Nanobody variants against a periplasmic or secreted lipoprotein

Target lipoprotein (possibly a single domain): MPKLPRIPSKEAIRALERLGFEQVRQTGSHVVMKKSIEGEEIGCVVPLHRELKVGTLSGILKQAQITVEEFIDNL

Starting nanobody (VHH): AVQLQASGGGFVQPGGSLRLSCAASGFTSSLNAMGWFRQAPGKEREFVSAIILKYNVAYYADSVKGRFTISRDNSKNTVYLQMNSLRAEDTATYYCAAITEPGFRSEEEYLYWGQGTQVTVSS

Predicted starting complex, target first:
């Protein structure tokens, strides 16, 4: 399994958008993202940081049901 | 346009090592990733490894994990494939390729291709 890089939240959000997620809400500290599949919704919450720690990014991908490989393929 | 020059192929015994180089020139600031593919006679071309240039993230096909290492120099225009513990089945023409958008795992997304360099692993 490839290693996740440390990246800004904005780059993670862009990769998730390429994977079909949309930003549905933004607070001052988080962006809520959702993707619809056959009437089901999958969601994740992206904290807004200049750099996401690898553990945080890994957790976001788990929420989003996105593999590390799929994610890096969209960076 | 981007031009790619691959080099470093050769003849080596099983268990040996080779290092391939791929030098990129032209409008290289547009590149997202550079990678290596290989094709043995009578077989389809297959993905070997790629590196995402901005984040220096490497990805490997299962068949080469632990034996091959992809890297780049500080100049950002040359990518290397260090091939260790070579086996007969690694015999192929190796092609360097480059992609400008996300999608490095999809061969059809690579826009720029170098000429091949031959790697032959034989006793």
């Amino acid at each position: 399994m490839p290693k996740l890089p440390r990246i800004p939240s904005k780059e993670a959000i862009r990769a998730l958008e390429r994977l079909g997620f949309e930003q549905v809400r933004q607070t001052g500290s988080h962006v809520v993202m959702k993707k619809s599949i056959e009437g089901e919704e999958i969601g994740c919450v992206v904290p807004l940081h200049r750099e996401l720690k690898v553990g945080t990014l890994s957790g976001i991908l788990k929420q989003a049901q996105i593999t590390v490989e799929e994610f890096i393929d969209n960076l | 346009a981007v031009q790619l020059q691959a080099s470093g192929g050769g003849f080596v015994q099983p268990g040996g090592s080779l290092r391939l180089s791929c030098a990129a020139s032209g409008f290289t600031s547009s590149l997202n990733a550079m990678g290596w593919f290989r094709q043995a006679p009578g077989k389809e071309r297959e993905f070997v490894s790629a590196i995402i240039l901005k984040y220096n993230v490497a990805y490997y096909a299962d068949s080469v994990k632990g034996r091959f290492t992809i890297s780049r120099d500080n100049s950002k225009n040359t990518v290397y494939l260090q091939m260790n513990s070579l086996r007969a089945e690694d015999t192929a023409t190796y092609y360097c390729a480059a992609i400008t958008e996300p999608g490095f795992r999809s061969e059809e997304e690579y826009l720029y291709w170098g000429q091949g360099t031959q790697v032959t692993v034989s006793s």

The site joined both ends of the target chain: a proline-rich N-terminal loop, the helical residues Glu11 and Arg18, and an acidic C-terminal helix followed by Leu75. The binder's CDR2 covered a nonpolar patch around target Pro5, Ile7 and Ile72, CDR3 lay along target Asp73, and CDR1 reached target Leu75.

Every structure and binding outcome here came from computational prediction, not measurement. Each round edited the running best, initially the starting nanobody. Numbering is sequential along each chain and follows no antibody scheme.

Round 1. The edits were p.Val57Ala and p.Arg105Leu. In CDR2, Val57 had touched target Pro5 and Ile72; in CDR3, Arg105 had touched target Glu69 and formed a salt bridge with Asp73. Placed in the running best, the pair shifted predicted binding unfavorably. No reliable pose emerged, but alanine may have been too small to cover the nonpolar patch.

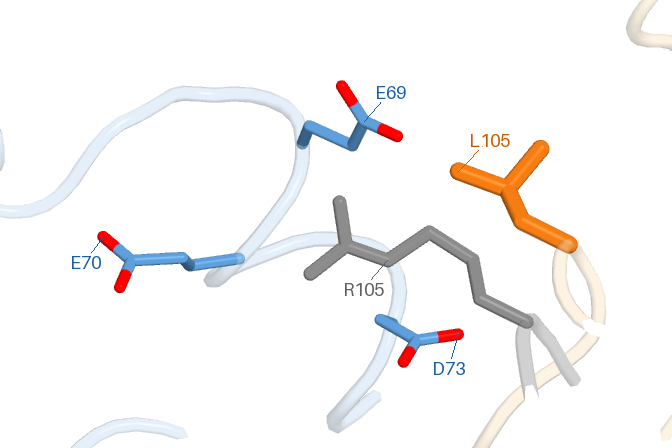
Binder p.Arg105Leu beside target Glu69, Glu70 and Asp73, with the old side chain gray, the new one orange and target residues blue. Each close-up shows one of several predicted models, with close polar atoms joined by dashes; the description keeps to bonds found in a majority of the models.

Round 2. This round combined p.Tyr55Arg and p.Gly103Phe. CDR2's Tyr55 had rested on target Pro5, Ile7 and Leu75 and hydrogen-bonded to Glu11, while CDR3's Gly103 had shared a backbone hydrogen bond with target Asp73. Upon these edits, the complex was predicted to form far less readily. The pose was uncertain. Arginine probably suited the nonpolar patch poorly, and phenylalanine may have crowded CDR3.

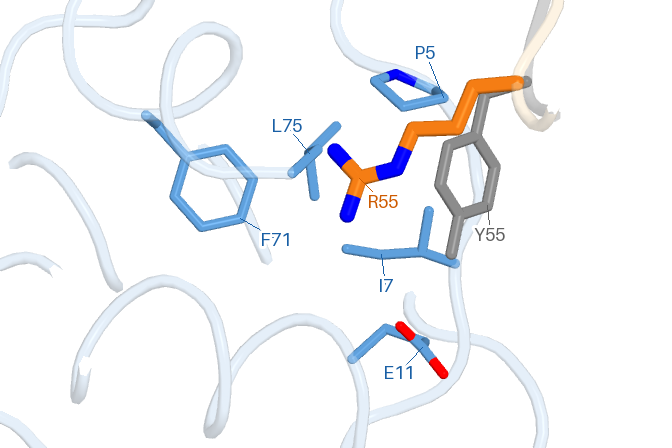
Binder p.Tyr55Arg, laid onto the earlier pose, near target Pro5, Ile7 and Glu11.

Round 3. Next came p.Asn32His and p.Ile99Pro. CDR1's Asn32 had hydrogen-bonded to the backbone of target Leu75, while CDR3's Ile99 had no consistent target contact. With both introduced, the modelled complex was much weaker and had no dependable geometry. Histidine may have missed the hydrogen bond, or proline may have distorted the base of CDR3.

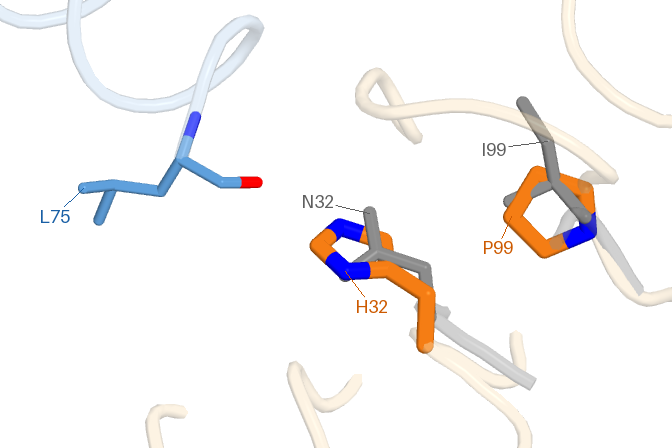
Binder p.Asn32His and p.Ile99Pro with target Leu75.

Round 4. The edits p.Tyr55Ser and p.Pro102Thr replaced the tyrosine on target Pro5, Ile7 and Leu75 and a CDR3 proline against target Arg18, Asn74 and Leu75. The variant's predicted affinity came out far behind the running best. Its contacts could not be assigned, but exchanging two rings for small polar side chains plausibly removed packing surface.

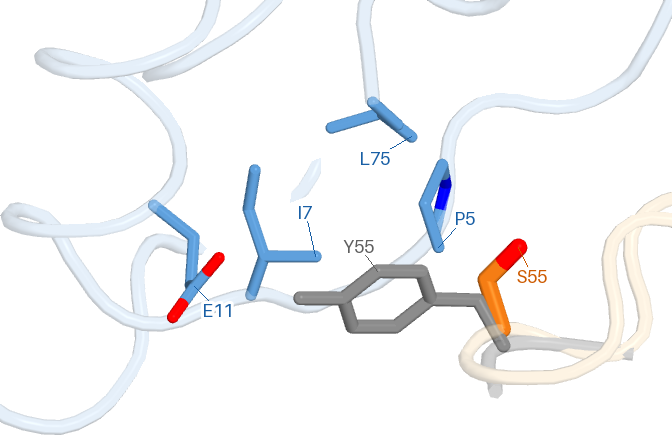
Binder p.Tyr55Ser, laid onto the earlier pose, near target Pro5, Ile7 and Leu75.

Round 5. In CDR3, p.Phe104Arg accompanied p.Arg105His. Phe104 had lain against target Ile72 and Asp73, and both old residues had hydrogen-bonded to that aspartate through their backbones. Predicted affinity after the edits was reduced, and the binder could not be placed reliably. Despite the acidic surroundings, arginine may have been a poor substitute for a ring beside target Ile72.

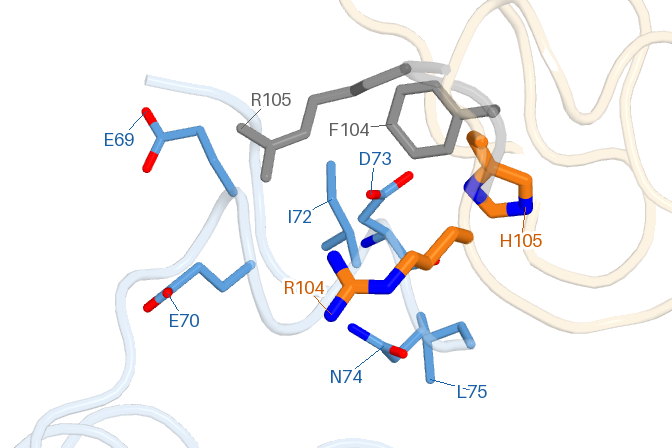
Binder p.Phe104Arg and p.Arg105His, laid onto the earlier pose, near target Glu69, Ile72 and Asp73.

Round 6. The pair p.Asn32Leu and p.Pro102Ser changed two binder residues that had met target Leu75, by a hydrogen bond and by packing respectively. Relative to the running best, it seemed to disfavor complex formation strongly in the prediction. No clear pose resulted. Leucine's side chain cannot hydrogen-bond and serine offers little surface, so either could have contributed.

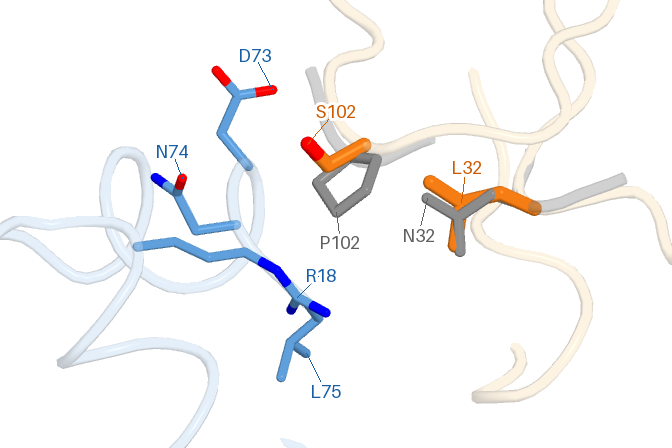
Binder p.Asn32Leu and p.Pro102Ser, laid onto the earlier pose, near target Arg18, Asn74 and Leu75.

Round 7. Here p.Asn32Leu came with p.Phe104Thr. Asn32 had bonded to target Leu75, and Phe104 had covered target Ile72 and Asp73. In the running best, these edits shifted computed binding very unfavorably, leaving the pose unresolved. Besides the missing amide at position 32, threonine probably covered less of the target helix than the ring had.

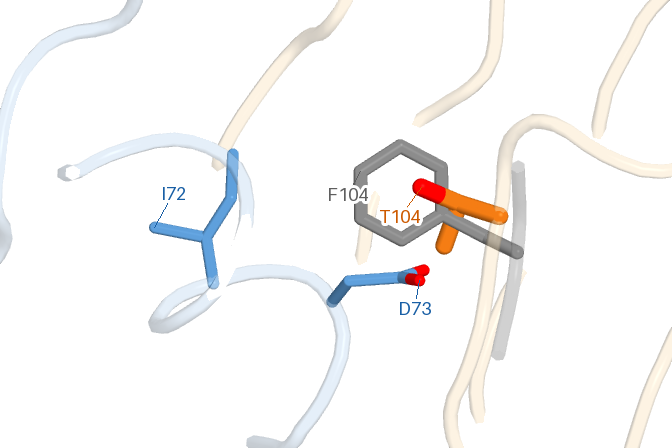
Binder p.Phe104Thr, laid onto the earlier pose, near target Ile72 and Asp73.

Round 8. The edits p.Tyr55Ile and p.Gly103Thr put branched side chains where the binder had met target Pro5, Ile7 and Leu75 and the backbone of target Asp73. Upon this change, the modelled complex formed much less readily, with no trustworthy pose. Nonpolar character alone may not have replaced tyrosine's shape, or threonine may have strained the CDR3 backbone.

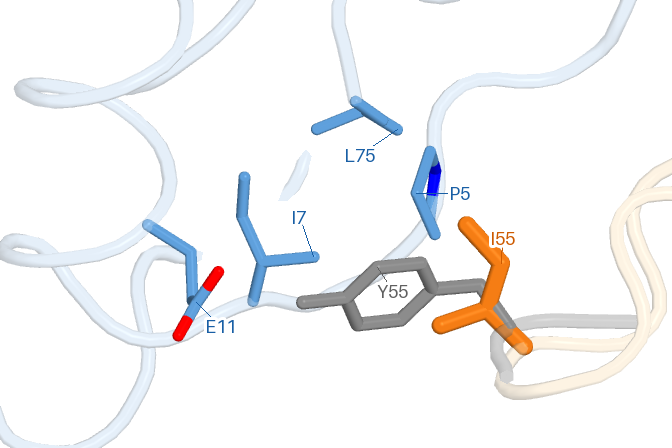
Binder p.Tyr55Ile, laid onto the earlier pose, near target Pro5, Ile7 and Leu75.

Round 9. This round tried p.Phe104Tyr and p.Arg105Trp, where the old residues had together contacted target Glu69, Ile72 and Asp73. When they were introduced, the predicted complex was far weaker. Its arrangement was uncertain, though the added bulk could have disturbed the backbone hydrogen bonds to target Asp73.

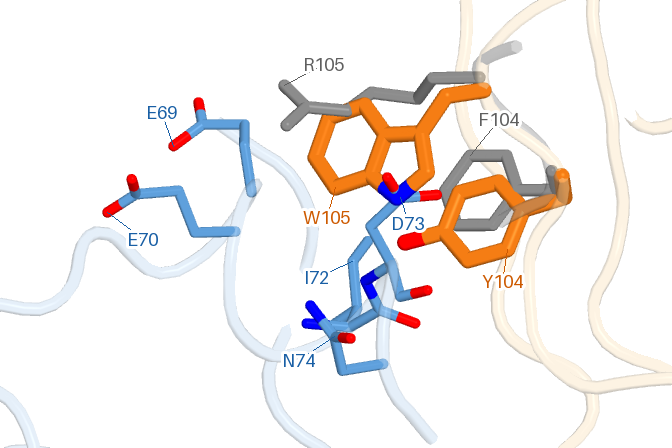
Binder p.Phe104Tyr and p.Arg105Trp, laid onto the earlier pose, near target Glu69, Ile72 and Asp73.

Round 10. In CDR3, p.Arg105Leu was paired with p.Leu111Asp. Arg105 had made the salt bridge to target Asp73, and Leu111 had no regular target contact. The variant's predicted affinity came out ahead of the running best, and both edits were carried forward. Leu105 still lay against target Glu69 and Asp73 and kept its backbone hydrogen bond, so the salt bridge appeared dispensable. Binder Asp111 gained no lasting contact, and the contacts did not explain the improvement. The result cast suspicion on p.Val57Ala in round 1.

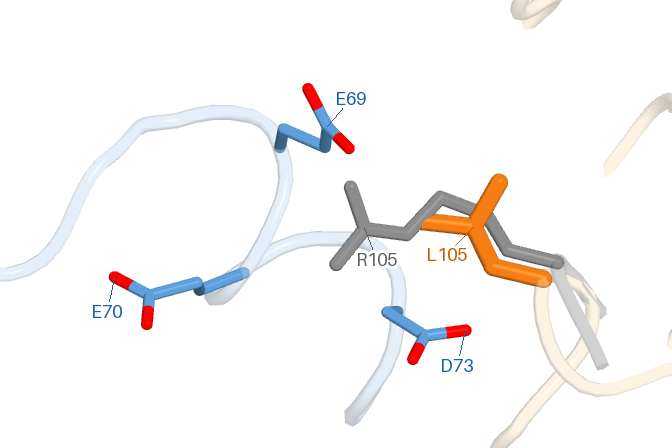
Binder p.Arg105Leu beside target Glu69, Glu70 and Asp73.

Round 11. The edits p.Ile99Pro and p.Ser106Arg changed two CDR3 residues without persistent target contacts. Expected affinity afterward was greatly reduced, and no pose was well supported. Lost contacts could not account for this; a change in loop shape was one possibility.

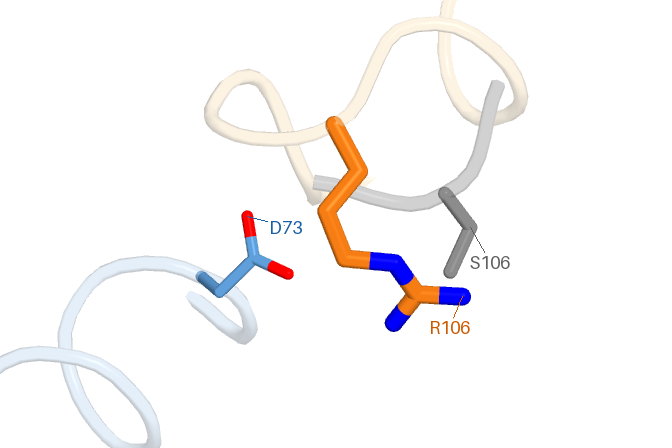
Binder p.Ser106Arg with target Asp73.

Round 12. Next were p.Gly103His and p.Leu105Lys. Both old residues had bonded to target Asp73 through their backbones, and Leu105 had also touched target Glu69. Relative to the running best, the pair was predicted to disfavor complex formation. Both hydrogen bonds survived, but Lys105 lacked the contact with target Glu69, and binder Tyr59 lost target Ile72. Thinner packing probably outweighed any benefit from the positive charge.

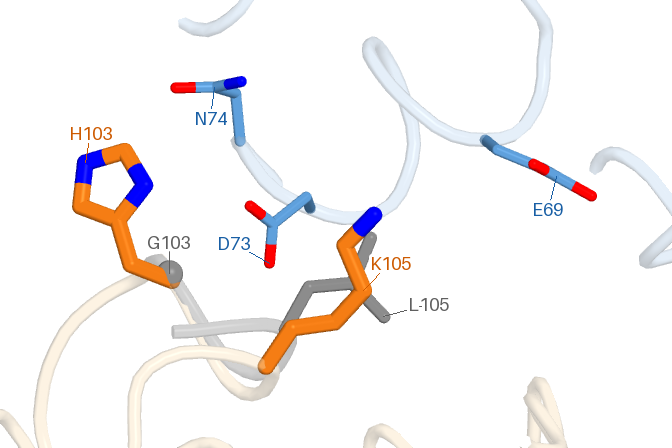
Binder p.Gly103His and p.Leu105Lys beside target Glu69, Asp73 and Asn74.

Round 13. In CDR2, p.Tyr55Val joined p.Tyr59Lys. Tyr55 had covered target Pro5, Ile7 and Leu75; Tyr59 had touched target Pro2 and Ile72 and hydrogen-bonded to Glu69. Placed in the running best, the edits shifted modelled binding unfavorably. The binder adopted another pose, with Val55 against target Val32, Lys34, Gly43 and Cys44 and its backbone bonded to that lysine, while Lys59 only grazed target Gln65. Losing both rings likely loosened CDR2's hold on the original site.

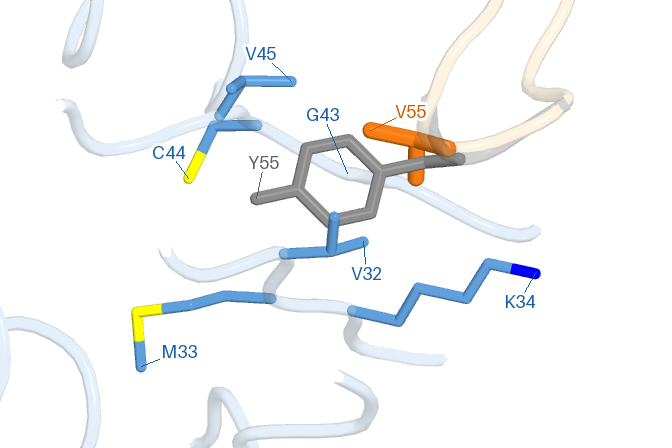
Binder p.Tyr55Val, with the old binder laid onto the new pose, near target Val32, Lys34, Gly43 and Cys44.

Round 14. The edits were p.Tyr55Trp and p.Leu105Arg. Tyr55 had sat on the target's nonpolar patch, and Leu105 against target Glu69 and Asp73. Upon these edits, the computed complex formed far less readily and lacked a settled pose. The starting design had accommodated Arg105, so tryptophan's size was a plausible cause, though it was not tested alone.

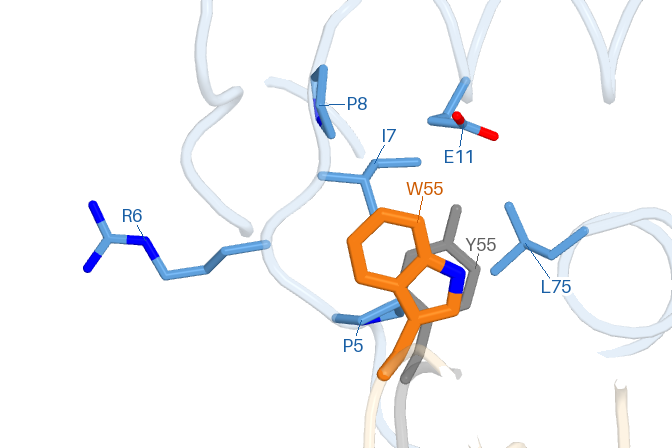
Binder p.Tyr55Trp near target Pro5, Ile7, Glu11 and Leu75.

Round 15. This round combined p.Asn32Tyr and p.Tyr59Glu, replacing the hydrogen-bond partners of target Leu75 and Glu69 respectively. With both introduced, the predicted complex was much weaker, and its contacts were undetermined. Glutamate may have been repelled by target Glu69, and tyrosine may have been too large for binder position 32.

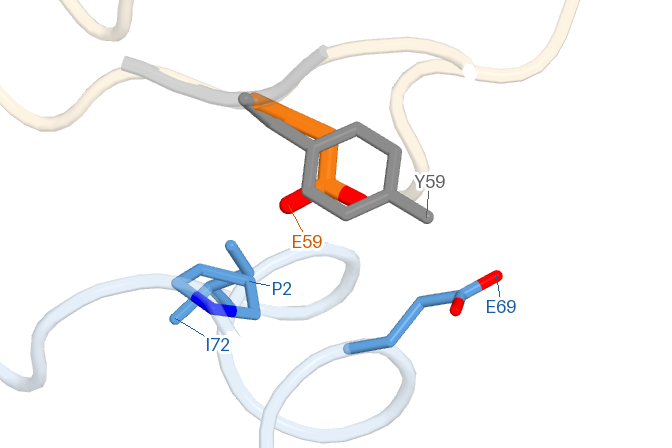
Binder p.Tyr59Glu, laid onto the earlier pose, near target Pro2, Glu69 and Ile72.

Round 16. Here p.Val57Ile accompanied p.Ile99Pro. Val57 had touched target Pro5 and Ile72, while Ile99 had no stable target partner. The variant's computed affinity came out far behind the running best, without a reliable pose. Every variant with binder Pro99 fared badly, consistent with a distorted CDR3, but each carried a second edit.

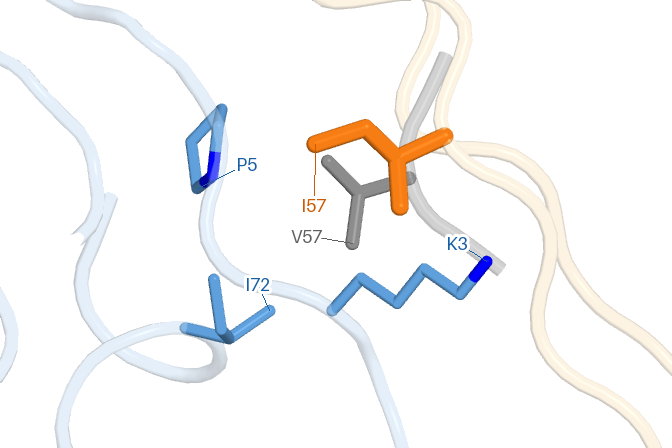
Binder p.Val57Ile near target Lys3, Pro5 and Ile72.

Round 17. The edit p.Val57Ile was then paired with p.Leu105Arg. Val57 had met target Pro5 and Ile72, and Leu105 had met target Glu69 and Asp73. Predicted affinity after the edits was sharply reduced, and the binder's placement was unclear. One extra carbon may have overfilled position 57, although a cost from restoring arginine could not be excluded.

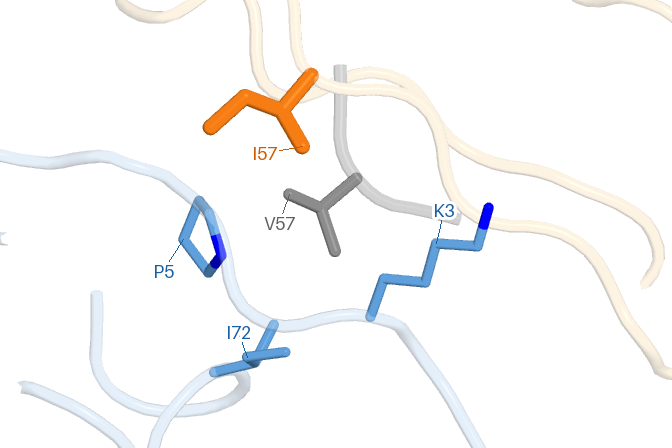
Binder p.Val57Ile with target Lys3, Pro5 and Ile72.

Round 18. In CDR3, p.Pro102Tyr came with p.Glu109Arg. Pro102 had rested against target Arg18, Asn74 and Leu75, and Glu109 had no sustained target contact. Relative to the running best, the pair was predicted to favor complex formation strongly, and both edits were carried forward. Tyr102 lay against target Arg18 and Asn74, while Arg109 had no regular partner. The ring may have offered target Arg18 a broader face, and the charge reversal may have suited the acidic helix from a distance. Neither effect was isolated.

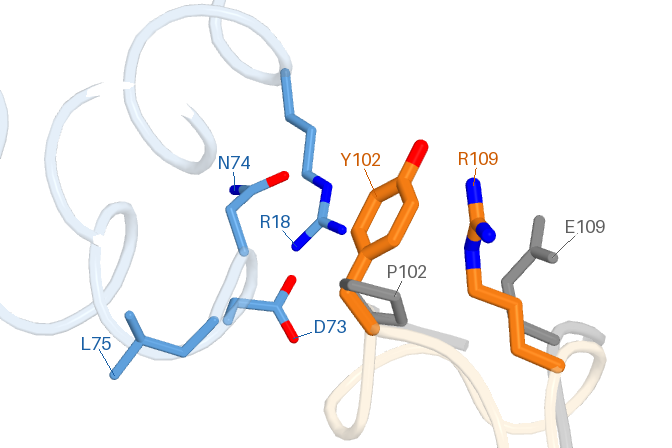
Binder p.Pro102Tyr and p.Glu109Arg with target Arg18, Asp73, Asn74 and Leu75.

Round 19. The edits p.Tyr102Thr and p.Phe104Arg replaced one ring against target Arg18 and Asn74 and another against target Ile72 and Asp73. Placed in the running best, they shifted predicted binding very unfavorably. No dependable pose remained. Lost packing was the likely cause, in keeping with rounds 4 and 5.

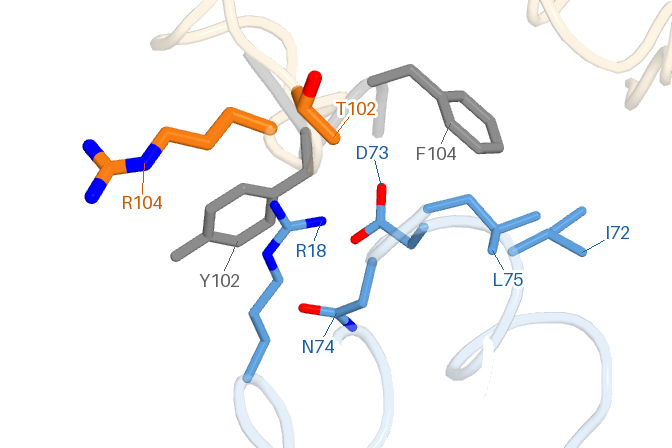
Binder p.Tyr102Thr and p.Phe104Arg, laid onto the earlier pose, near target Arg18, Ile72, Asp73 and Asn74.

The best design overall came from round 18 and carried p.Pro102Tyr, p.Arg105Leu, p.Glu109Arg and p.Leu111Asp. Its predicted binding ranked far above the start, and its interface was modelled with confidence.

Final nanobody: AVQLQASGGGFVQPGGSLRLSCAASGFTSSLNAMGWFRQAPGKEREFVSAIILKYNVAYYADSVKGRFTISRDNSKNTVYLQMNSLRAEDTATYYCAAITEYGFLSEERYDYWGQGTQVTVSS

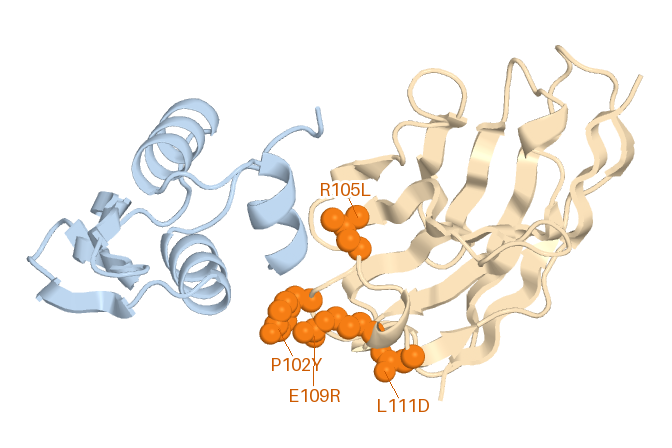
The whole final complex, with the target pale blue, the binder pale orange and side chains that differ from the start as orange spheres.

Against this target, the predictions favored a closely fitted nonpolar and aromatic CDR2. Binder Ile52 met target Ile72 and Leu75, Tyr55 covered target Pro5 and Ile7, and Val57 fitted against target Pro5 and Ile72. Binder Tyr59 combined packing with a hydrogen bond to target Glu69. In CDR1, they favored the small amide of Asn32 at the backbone of target Leu75.

In CDR3, the predictions favored rings at 102 and 104, glycine at 103 and leucine at 105, with the backbone of 103 to 105 hydrogen-bonded to target Asp73. Salt bridges seemed optional, since the final interface lacked both the one from binder Arg105 and the starting one between binder Lys54 and target Glu11.

The predictions disfavored variants that replaced binder Asn32, Tyr55, Gly103 or Phe104, resized Val57, or put a charge at 59, proline at 99 or a small polar residue at 102. All edits came in pairs, so these preferences for individual positions remained inferences.